Client: The target is a bL12 family ribosomal protein from Treponema, possibly just one domain of it.

Target sequence: MKKIIHIIITITFLALLNSCTHNSNDDIKKDSPSTNITQNQFSQNSTDNEEEQAEFTVILESFDPAKKMDVIKAVKAATGLGLKEAMAIVTGAPQVVKEGVSKADADKLIADITAAGGKVSKK

Starting nanobody, numbered sequentially along the chain: QVQLQESGGGLVEAGGSLRLSCLGSGLFSSIALLGWFRQAPGKEREFVASIEMSNGNTNYADSVKGRFTISRDNAKNTVYLQMSSLKPEDTAVYYCAGLSDDEDDVWGQGTQVTVSS

Predicted starting complex, target first:
């Protein structure tokens, strides 16, 4: 039995929600949201909900021991790391899989690793 | 570049024992995790046991825990599955498989184990 080589294609996609809102609107407080965003962006990535968040950290929380081999393969494919490093992530769970990824990339990582038997979150 | 070959399957009465062997050829030292899997007719392949080749850490499916033991002999490039207290539901084709850096996984051709009641 021979497994197919996986091709990994990453597309960075960042779309700022229009913060608003928009604007046409009145701009009363729109600058305030921007001011709030400034204040909040410096400290607030932890307090905003995910609509403002452009980068995510994907964490492997746990995995089904019966699917350990599949989870290691999925983490290796998702990260591009070598097998030793992917095994260390899996055996060291909870562990960061990847950080600084877009929502779309994070969602794909979560889907792939979940399908393989991992429990995964983003934050 | 790694090839795996299972052996040791056969027909055995319930309650009996069998030892399966997974012999590696080529760059067997490149396998980091080796596991045994089984597939009964009409069912999906399921995990049985695994061993991390560098440290000997083992893991078992709940259905075989306490009855099956995975072990390795690095000098012979071989991993074993010692099966005891066999039940008819253990009847399946047993495969060994490994993860290596050069390939996603390597699989043997399988060996049939049949447990009669």
């Amino acid at each position: 039995m021979k497994k197919i080589i996986h091709i990994i294609i990453t597309i960075t996609f960042l779309a700022l929600l229009n913060s608003c809102t928009h604007n046409s609107n009145d701009d009363i407080k729109k600058d305030s949201p921007s001011t709030n965003i400034t204040q909040n962006q410096f400290s607030q990535n932890s307090t905003d909900n995910e609509e403002e968040q452009a980068e995510f950290t994907v964490i492997l929380e746990s995995f089904d021991p019966a699917k350990k081999m599949d989870v290691i393969k999925a983490v290796k494919a998702a990260t591009g790391l070598g097998l030793k490093e992917a095994m260390a992530i899996v055996t060291g769970a909870p562990q960061v899989v990847k950080e600084g990824v877009s929502k779309a990339d994070a969602d794909k990582l979560i889907a792939d690793i979940t399908a393989a038997g991992g429990k995964v979150s983003k934050k | 570049q790694v090839q795996l070959q299972e052996s040791g399957g056969g027909l055995v009465e319930a309650g009996g024992s069998l030892r399966l062997s997974c012999l590696g050829s080529g760059l067997f030292s490149s396998i980091a995790l080796l596991g045994w899997f089984r597939q009964a007719p009409g069912k999906e392949r399921e995990f049985v046991a695994s061993i991390e080749m560098s440290n000997g850490n083992t893991n078992y499916a709940d259905s075989v825990k306490g009855r099956f033991t995975i072990s390795r002999d690095n000098a012979k490039n071989t991993v074993y599955l010692q099966m005891s207290s066999l039940k008819p539901e253990d009847t399946a084709v047993y495969y060994c498989a490994g993860l290596s850096d050069d390939e996603d996984d390597v699989w043997g051709q399988g060996t049939q184990v049949t447990v009669s009641s």

Consultant: Every structure and binding outcome discussed here is a computed prediction, not a measurement.

Client: The binder's Asn59, in CDR2, only grazes the target's Pro65. Would N59K be worth keeping?

Consultant: No, predicted binding declines sharply, and no reliable binding pose emerges. So faint a contact explains little, though a lysine might be repelled by the target's nearby Lys68.

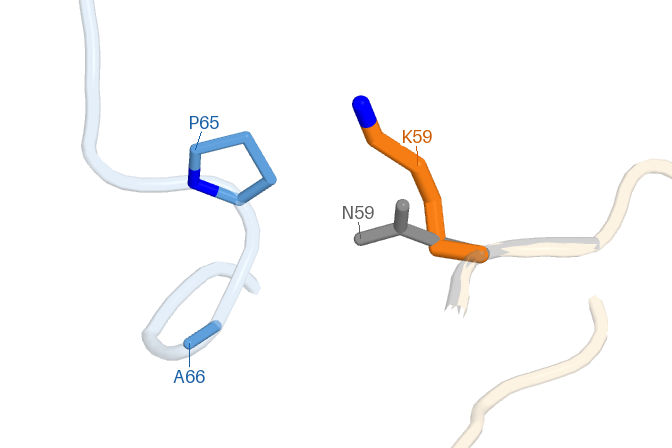
N59K laid onto the earlier pose near target Pro65 and Ala66, with the old side chain gray, the new one orange and target residues blue. The close-ups each come from a single predicted structure, whose polar contacts are dashed; the description keeps to bonds found in a majority of the models.

Client: In L34V+D105E, the binder's Leu34 in CDR1 has no lasting target contact, while Asp105 in CDR3 forms a salt bridge with the target's Lys73. Is this design tighter or looser?

Consultant: Tighter, as modelled, so it becomes the parent sequence. Val34 also stays off the target, and Glu105 keeps the bridge despite lying near the target's like-charged Asp70. Elsewhere, binder Glu52 gains a hydrogen bond to Thr91, and Asn59 meets Pro65 and hydrogen-bonds to Lys68. The binder may sit better overall, but neither replacement can be credited alone.

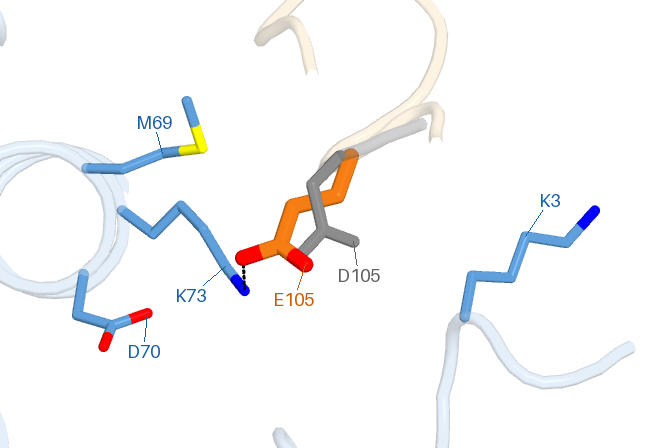
D105E with target Met69, Asp70 and Lys73.

Client: The binder's Leu33, in CDR1, rests against target Lys68 and Met69, and Glu105 pairs with Lys73. Is L33I+E105D likely to be stickier?

Consultant: No, predicted binding is about unchanged, and the parent sequence stays. Ile33 touches Met69 and Met87, Asp105 retains the bridge, and binder Asn59 shifts its hydrogen bond from Lys68 to the backbone of Pro65. These look like roughly even trades.

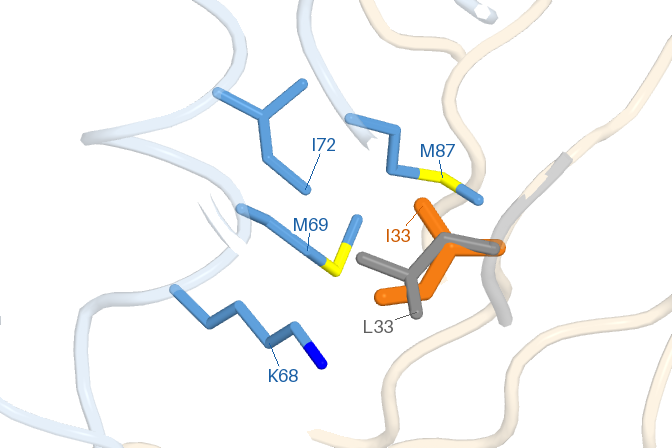
L33I with target Lys68, Met69, Ile72 and Met87.

Client: L33I+L99F changes that same Leu33 along with Leu99 in CDR3, which nestles among target Met69, Ile72, Lys73 and Leu83. Is the binder improved?

Consultant: It appears not; predicted binding is far worse, with no dependable pose. Since Ile33 is tolerated in the previous design, suspicion falls on Phe99, whose ring may not fit the leucine's space.

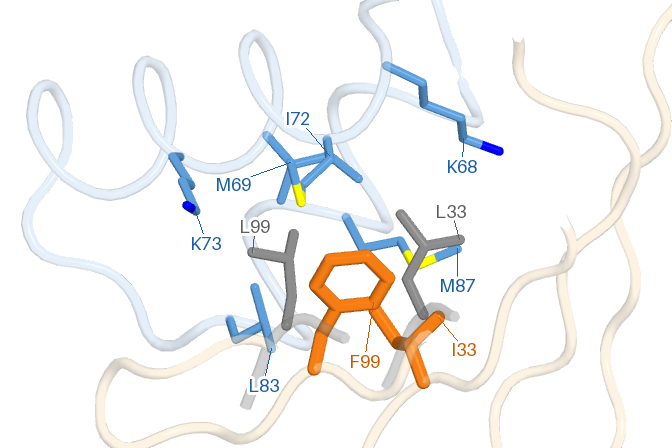
L33I+L99F with target Lys68, Met69, Ile72, Lys73, Leu83 and Met87.

Client: The binder's Asp101, in CDR3, touches the target's Leu83 and hydrogen-bonds to its backbone. Where does D101Y land relative to the parent sequence?

Consultant: Far below it, in the prediction. Tyr101 lies against Leu83 and Lys84, but the hydrogen bond is gone. A short carboxylate is well suited to accepting a bond from a backbone amide, and the ring's packing apparently cannot compensate.

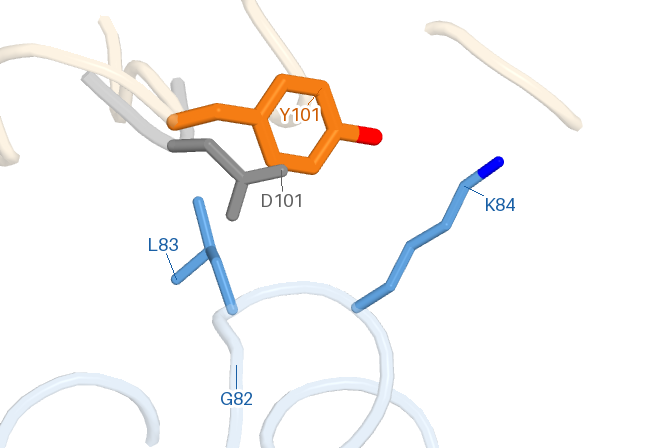
D101Y with target Gly82, Leu83 and Lys84.

Client: Binder Gly35 in CDR1 brushes target Met69, and Ser50 in CDR2 brushes Lys68. Does G35A+S50G hold on more tightly?

Consultant: Seemingly not; its modelled grip loosens greatly. Ala35 still only skims Met69, and Gly50 has no consistent contact. Binder Glu103 gains a salt bridge to Lys76, but Glu52 loses its bond to Thr91, and Asn59 lets go of Pro65 and Lys68. These small residues may help position CDR2.

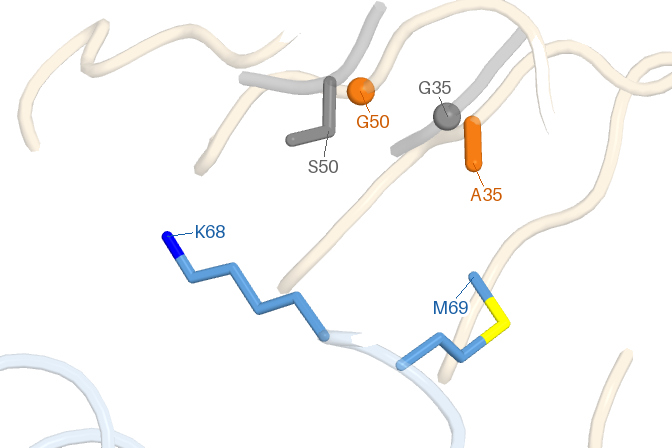
G35A+S50G with target Lys68 and Met69.

Client: In CDR2, Glu52 forms a salt bridge with target Lys68, touches Met87 and bonds to Thr91, while Asn57 grazes Lys68 and Thr91. If E52L+N57Q were adopted, would it be worth keeping?

Consultant: No, computed binding falls steeply, and the pose becomes uncertain. Leucine can supply neither the bridge nor the hydrogen bond, a plausible cause, although Gln57 may contribute.

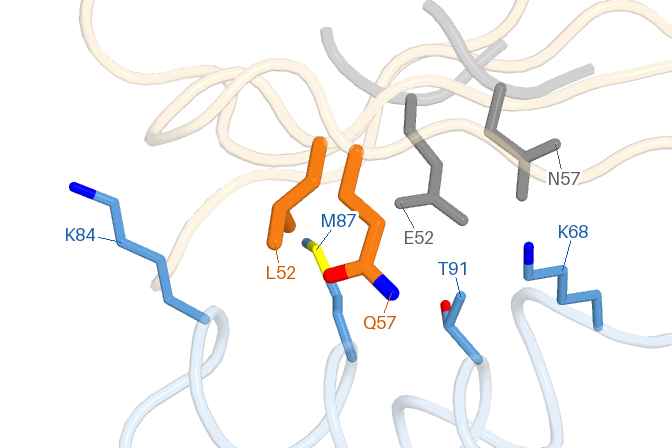
E52L+N57Q with target Lys68, Lys84, Met87 and Thr91.

Client: The binder's Ala32 in CDR1 contacts target Leu83 and Met87, and Ser54 in CDR2 has no stable contact. Is A32L+S54E a tighter or a looser binder?

Consultant: Tighter, by prediction, and it is the new parent sequence. Leu32 keeps both contacts and reaches Lys84, which Glu54 just touches, although Glu52 loses its bond to Thr91. Fuller hydrophobic packing and an acid near a lysine could both help; their shares are unknown.

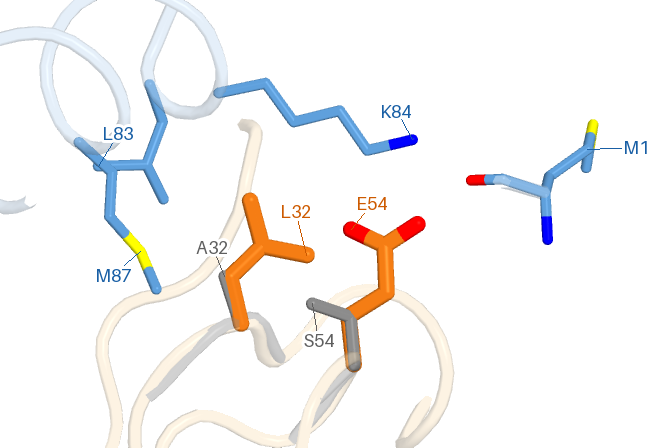
A32L+S54E, with the old binder laid onto the new pose, beside target Leu83, Lys84 and Met87.

Client: Binder Leu99 still sits among Met69, Ile72, Lys73 and Leu83, while Asp101 now only skims Leu83. Is L99F+D101S likely to make the binder stickier?

Consultant: No, likely much less sticky, with no convincing pose predicted. Both designs carrying Phe99 fare badly, which is consistent with crowding, but neither separates it from its companion replacement.

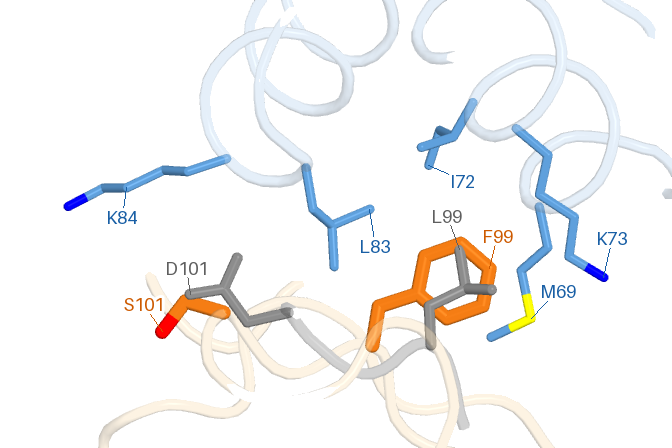
L99F+D101S with target Met69, Ile72, Lys73, Leu83 and Lys84.

Client: Binder Leu32 covers target Leu83, Lys84 and Met87, and Glu52 pairs with Lys68 and touches Met87. Does L32S+E52R improve the binder?

Consultant: Apparently not; predicted binding worsens greatly, and the binder finds no settled position. Serine offers little hydrophobic surface, and arginine would bring a positive charge up to Lys68. Either could be responsible.

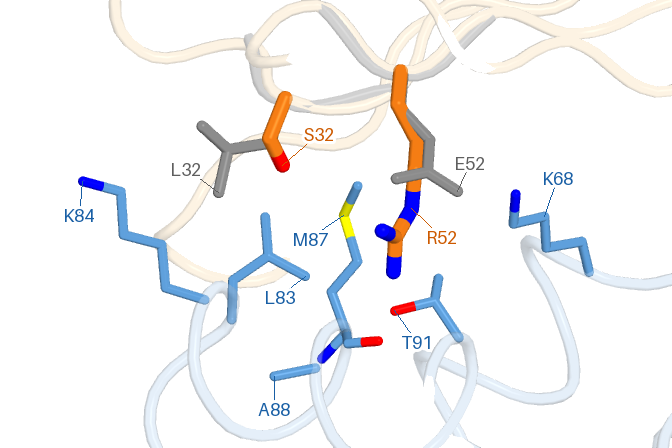
L32S+E52R laid onto the earlier pose, with target Lys68, Leu83, Lys84, Met87 and Thr91.

Client: The binder's Glu54 lightly touches target Lys84, and Ser100 in CDR3 lightly touches Leu83. Where does E54S+S100T land?

Consultant: Far below the parent sequence, as computed, and without a trustworthy pose. These slight contacts do not explain the drop. Earlier parent sequences manage with Ser54, so branched Thr100 may disturb its loop, but that is a guess.

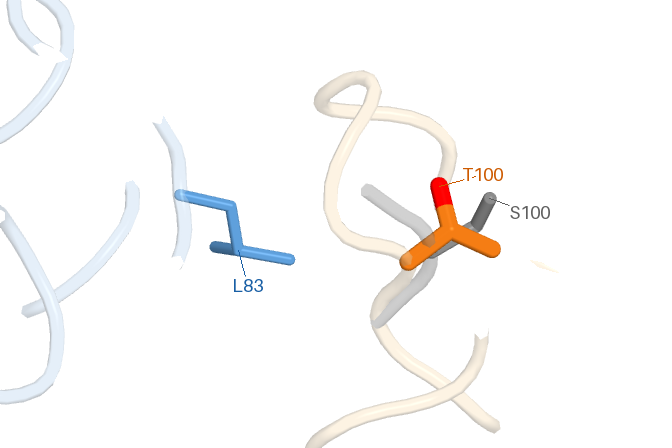
The S100T replacement laid onto the earlier pose, beside target Leu83.

Client: Binder Leu33 now lies against target Lys68, Met69 and Met87. Does L33F hold on more tightly?

Consultant: Seemingly yes; the modelled grip tightens, and this becomes the parent sequence. Phe33 keeps all three contacts and adds Ile72. Binder Glu52 regains its bond to Thr91, and framework Trp107 meets Met69. As the only replacement, Phe33 earns the credit, probably by filling a hydrophobic hollow more completely.

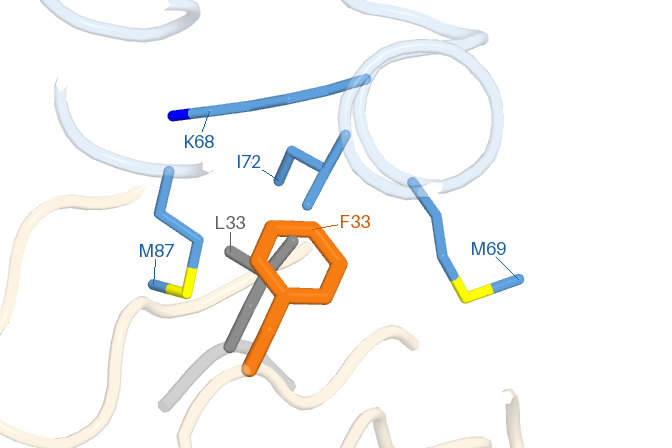
L33F with target Lys68, Met69, Ile72 and Met87.

Client: F33L+E52L changes that ring, with its contacts to Lys68, Met69, Ile72 and Met87, and the glutamate that engages Lys68, Met87 and Thr91. Would it be worth adopting?

Consultant: No, predicted binding declines heavily. Leu33 touches only Met69, and Leu52 merely grazes Met87 and Thr91, with no bridge. Binder Asp101 and Trp107 also lose packing contacts. This amounts to the previous parent sequence plus E52L, so the size of the fall suggests that the glutamate matters in itself.

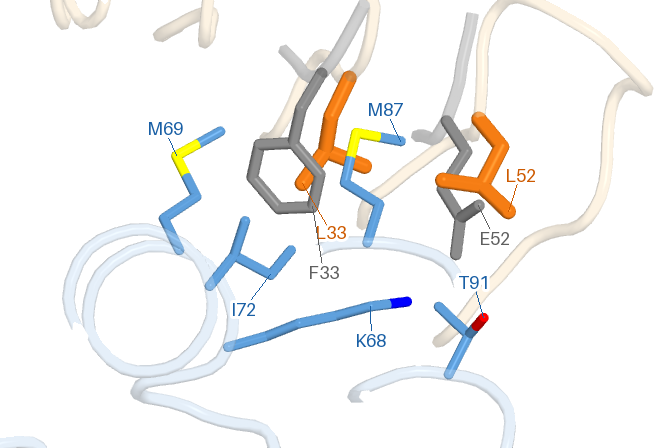
F33L+E52L with target Lys68, Met69, Ile72, Met87 and Thr91.

Client: Binder Glu54 now forms a salt bridge with target Lys84, and Leu99 keeps its place among Met69, Ile72, Lys73 and Leu83. Is E54S+L99P tighter or looser?

Consultant: Much looser, by prediction, with no credible pose. Serine cannot form that bridge, while proline has less reach than leucine and constrains the backbone. The two effects cannot be separated here.

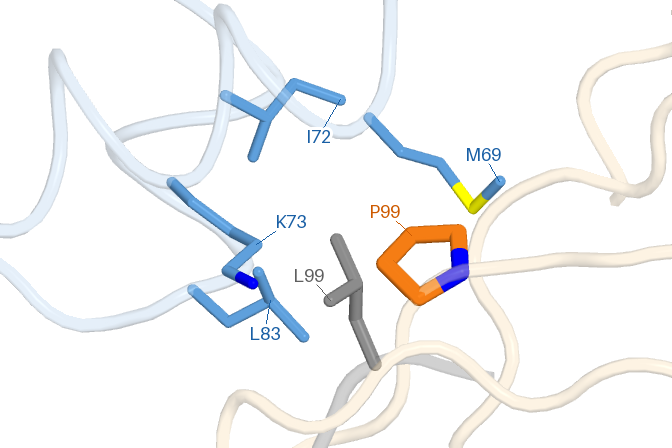
The L99P replacement with target Met69, Ile72, Lys73 and Leu83.

Client: L99V changes only that leucine, with the same target neighbours. Is it likely to be stickier?

Consultant: No, it is expected to be far less sticky, and again no firm pose appears. Valine is hydrophobic too, but shorter and branched next to the backbone. Together with the phenylalanine and proline designs, this suggests that the site needs leucine's particular length and shape.

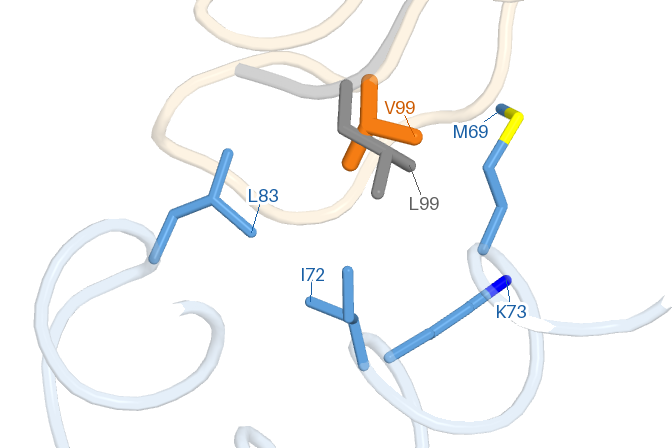
L99V with target Met69, Ile72, Lys73 and Leu83.

Client: The binder's Phe33 sits against target Lys68, Met69, Ile72 and Met87. Is the binder improved by F33D?

Consultant: It appears not; computed binding is far worse. Asp33 forms a salt bridge with Lys68 but gives up the hydrophobic contacts. Binder Asp101 also loses its hold on Leu83, and Trp107 leaves Met69. One new charge pair seems a poor exchange for the ring's packing.

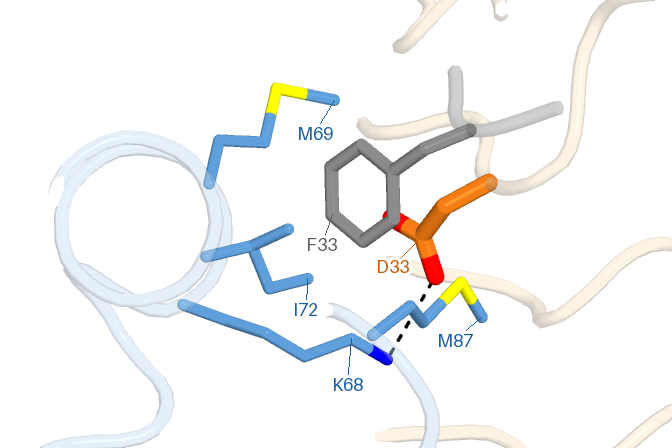
F33D with target Lys68, Met69, Ile72 and Met87.

Client: Which design is best overall?

Consultant: The one carrying A32L+L33F+L34V+S54E+D105E. It is predicted to bind far better than the starting nanobody, with a confidently modelled interface.

Its sequence is: QVQLQESGGGLVEAGGSLRLSCLGSGLFSSILFVGWFRQAPGKEREFVASIEMENGNTNYADSVKGRFTISRDNAKNTVYLQMSSLKPEDTAVYYCAGLSDDEDEVWGQGTQVTVSS

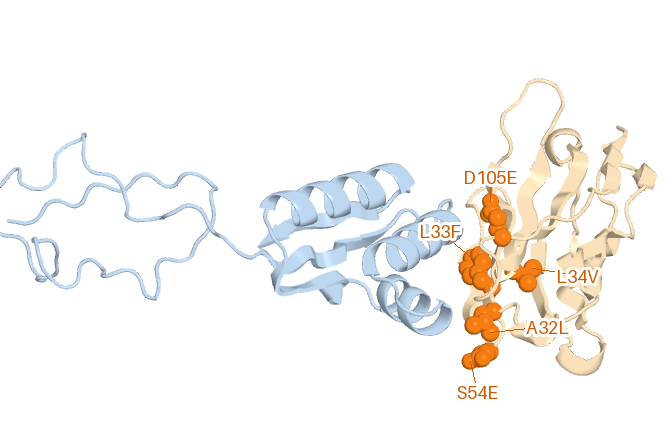
The whole final complex, with the target pale blue, the binder pale orange and side chains that differ from the start as orange spheres.

Client: What does this target want from a binder?

Consultant: The predictions favor close hydrophobic packing on its largely helical patch of Met69, Ile72, Leu83 and Met87. On the binder, that means an aromatic ring at 33 and leucine at 99, with leucine at 32 a likely help. Phe37, Ala97 and Trp107 also surround the target's Met69, and Phe47 meets Ala66, though none of those binder positions is varied here.

Around that core, they favor acids facing the target's lysines: Glu52 for Lys68, Glu54 for Lys84, and glutamate or aspartate at 105 for Lys73. Binder Asp101 adds a hydrogen bond to the backbone of Leu83, and Asn59 adds one to Lys68.

They argue against an acid at 33, even one that makes a salt bridge, as well as valine at 99, tyrosine at 101 and lysine at 59. On evidence from paired replacements only, they also discourage phenylalanine or proline at 99, removing the acid at 52, and changing Gly35 and Ser50 together.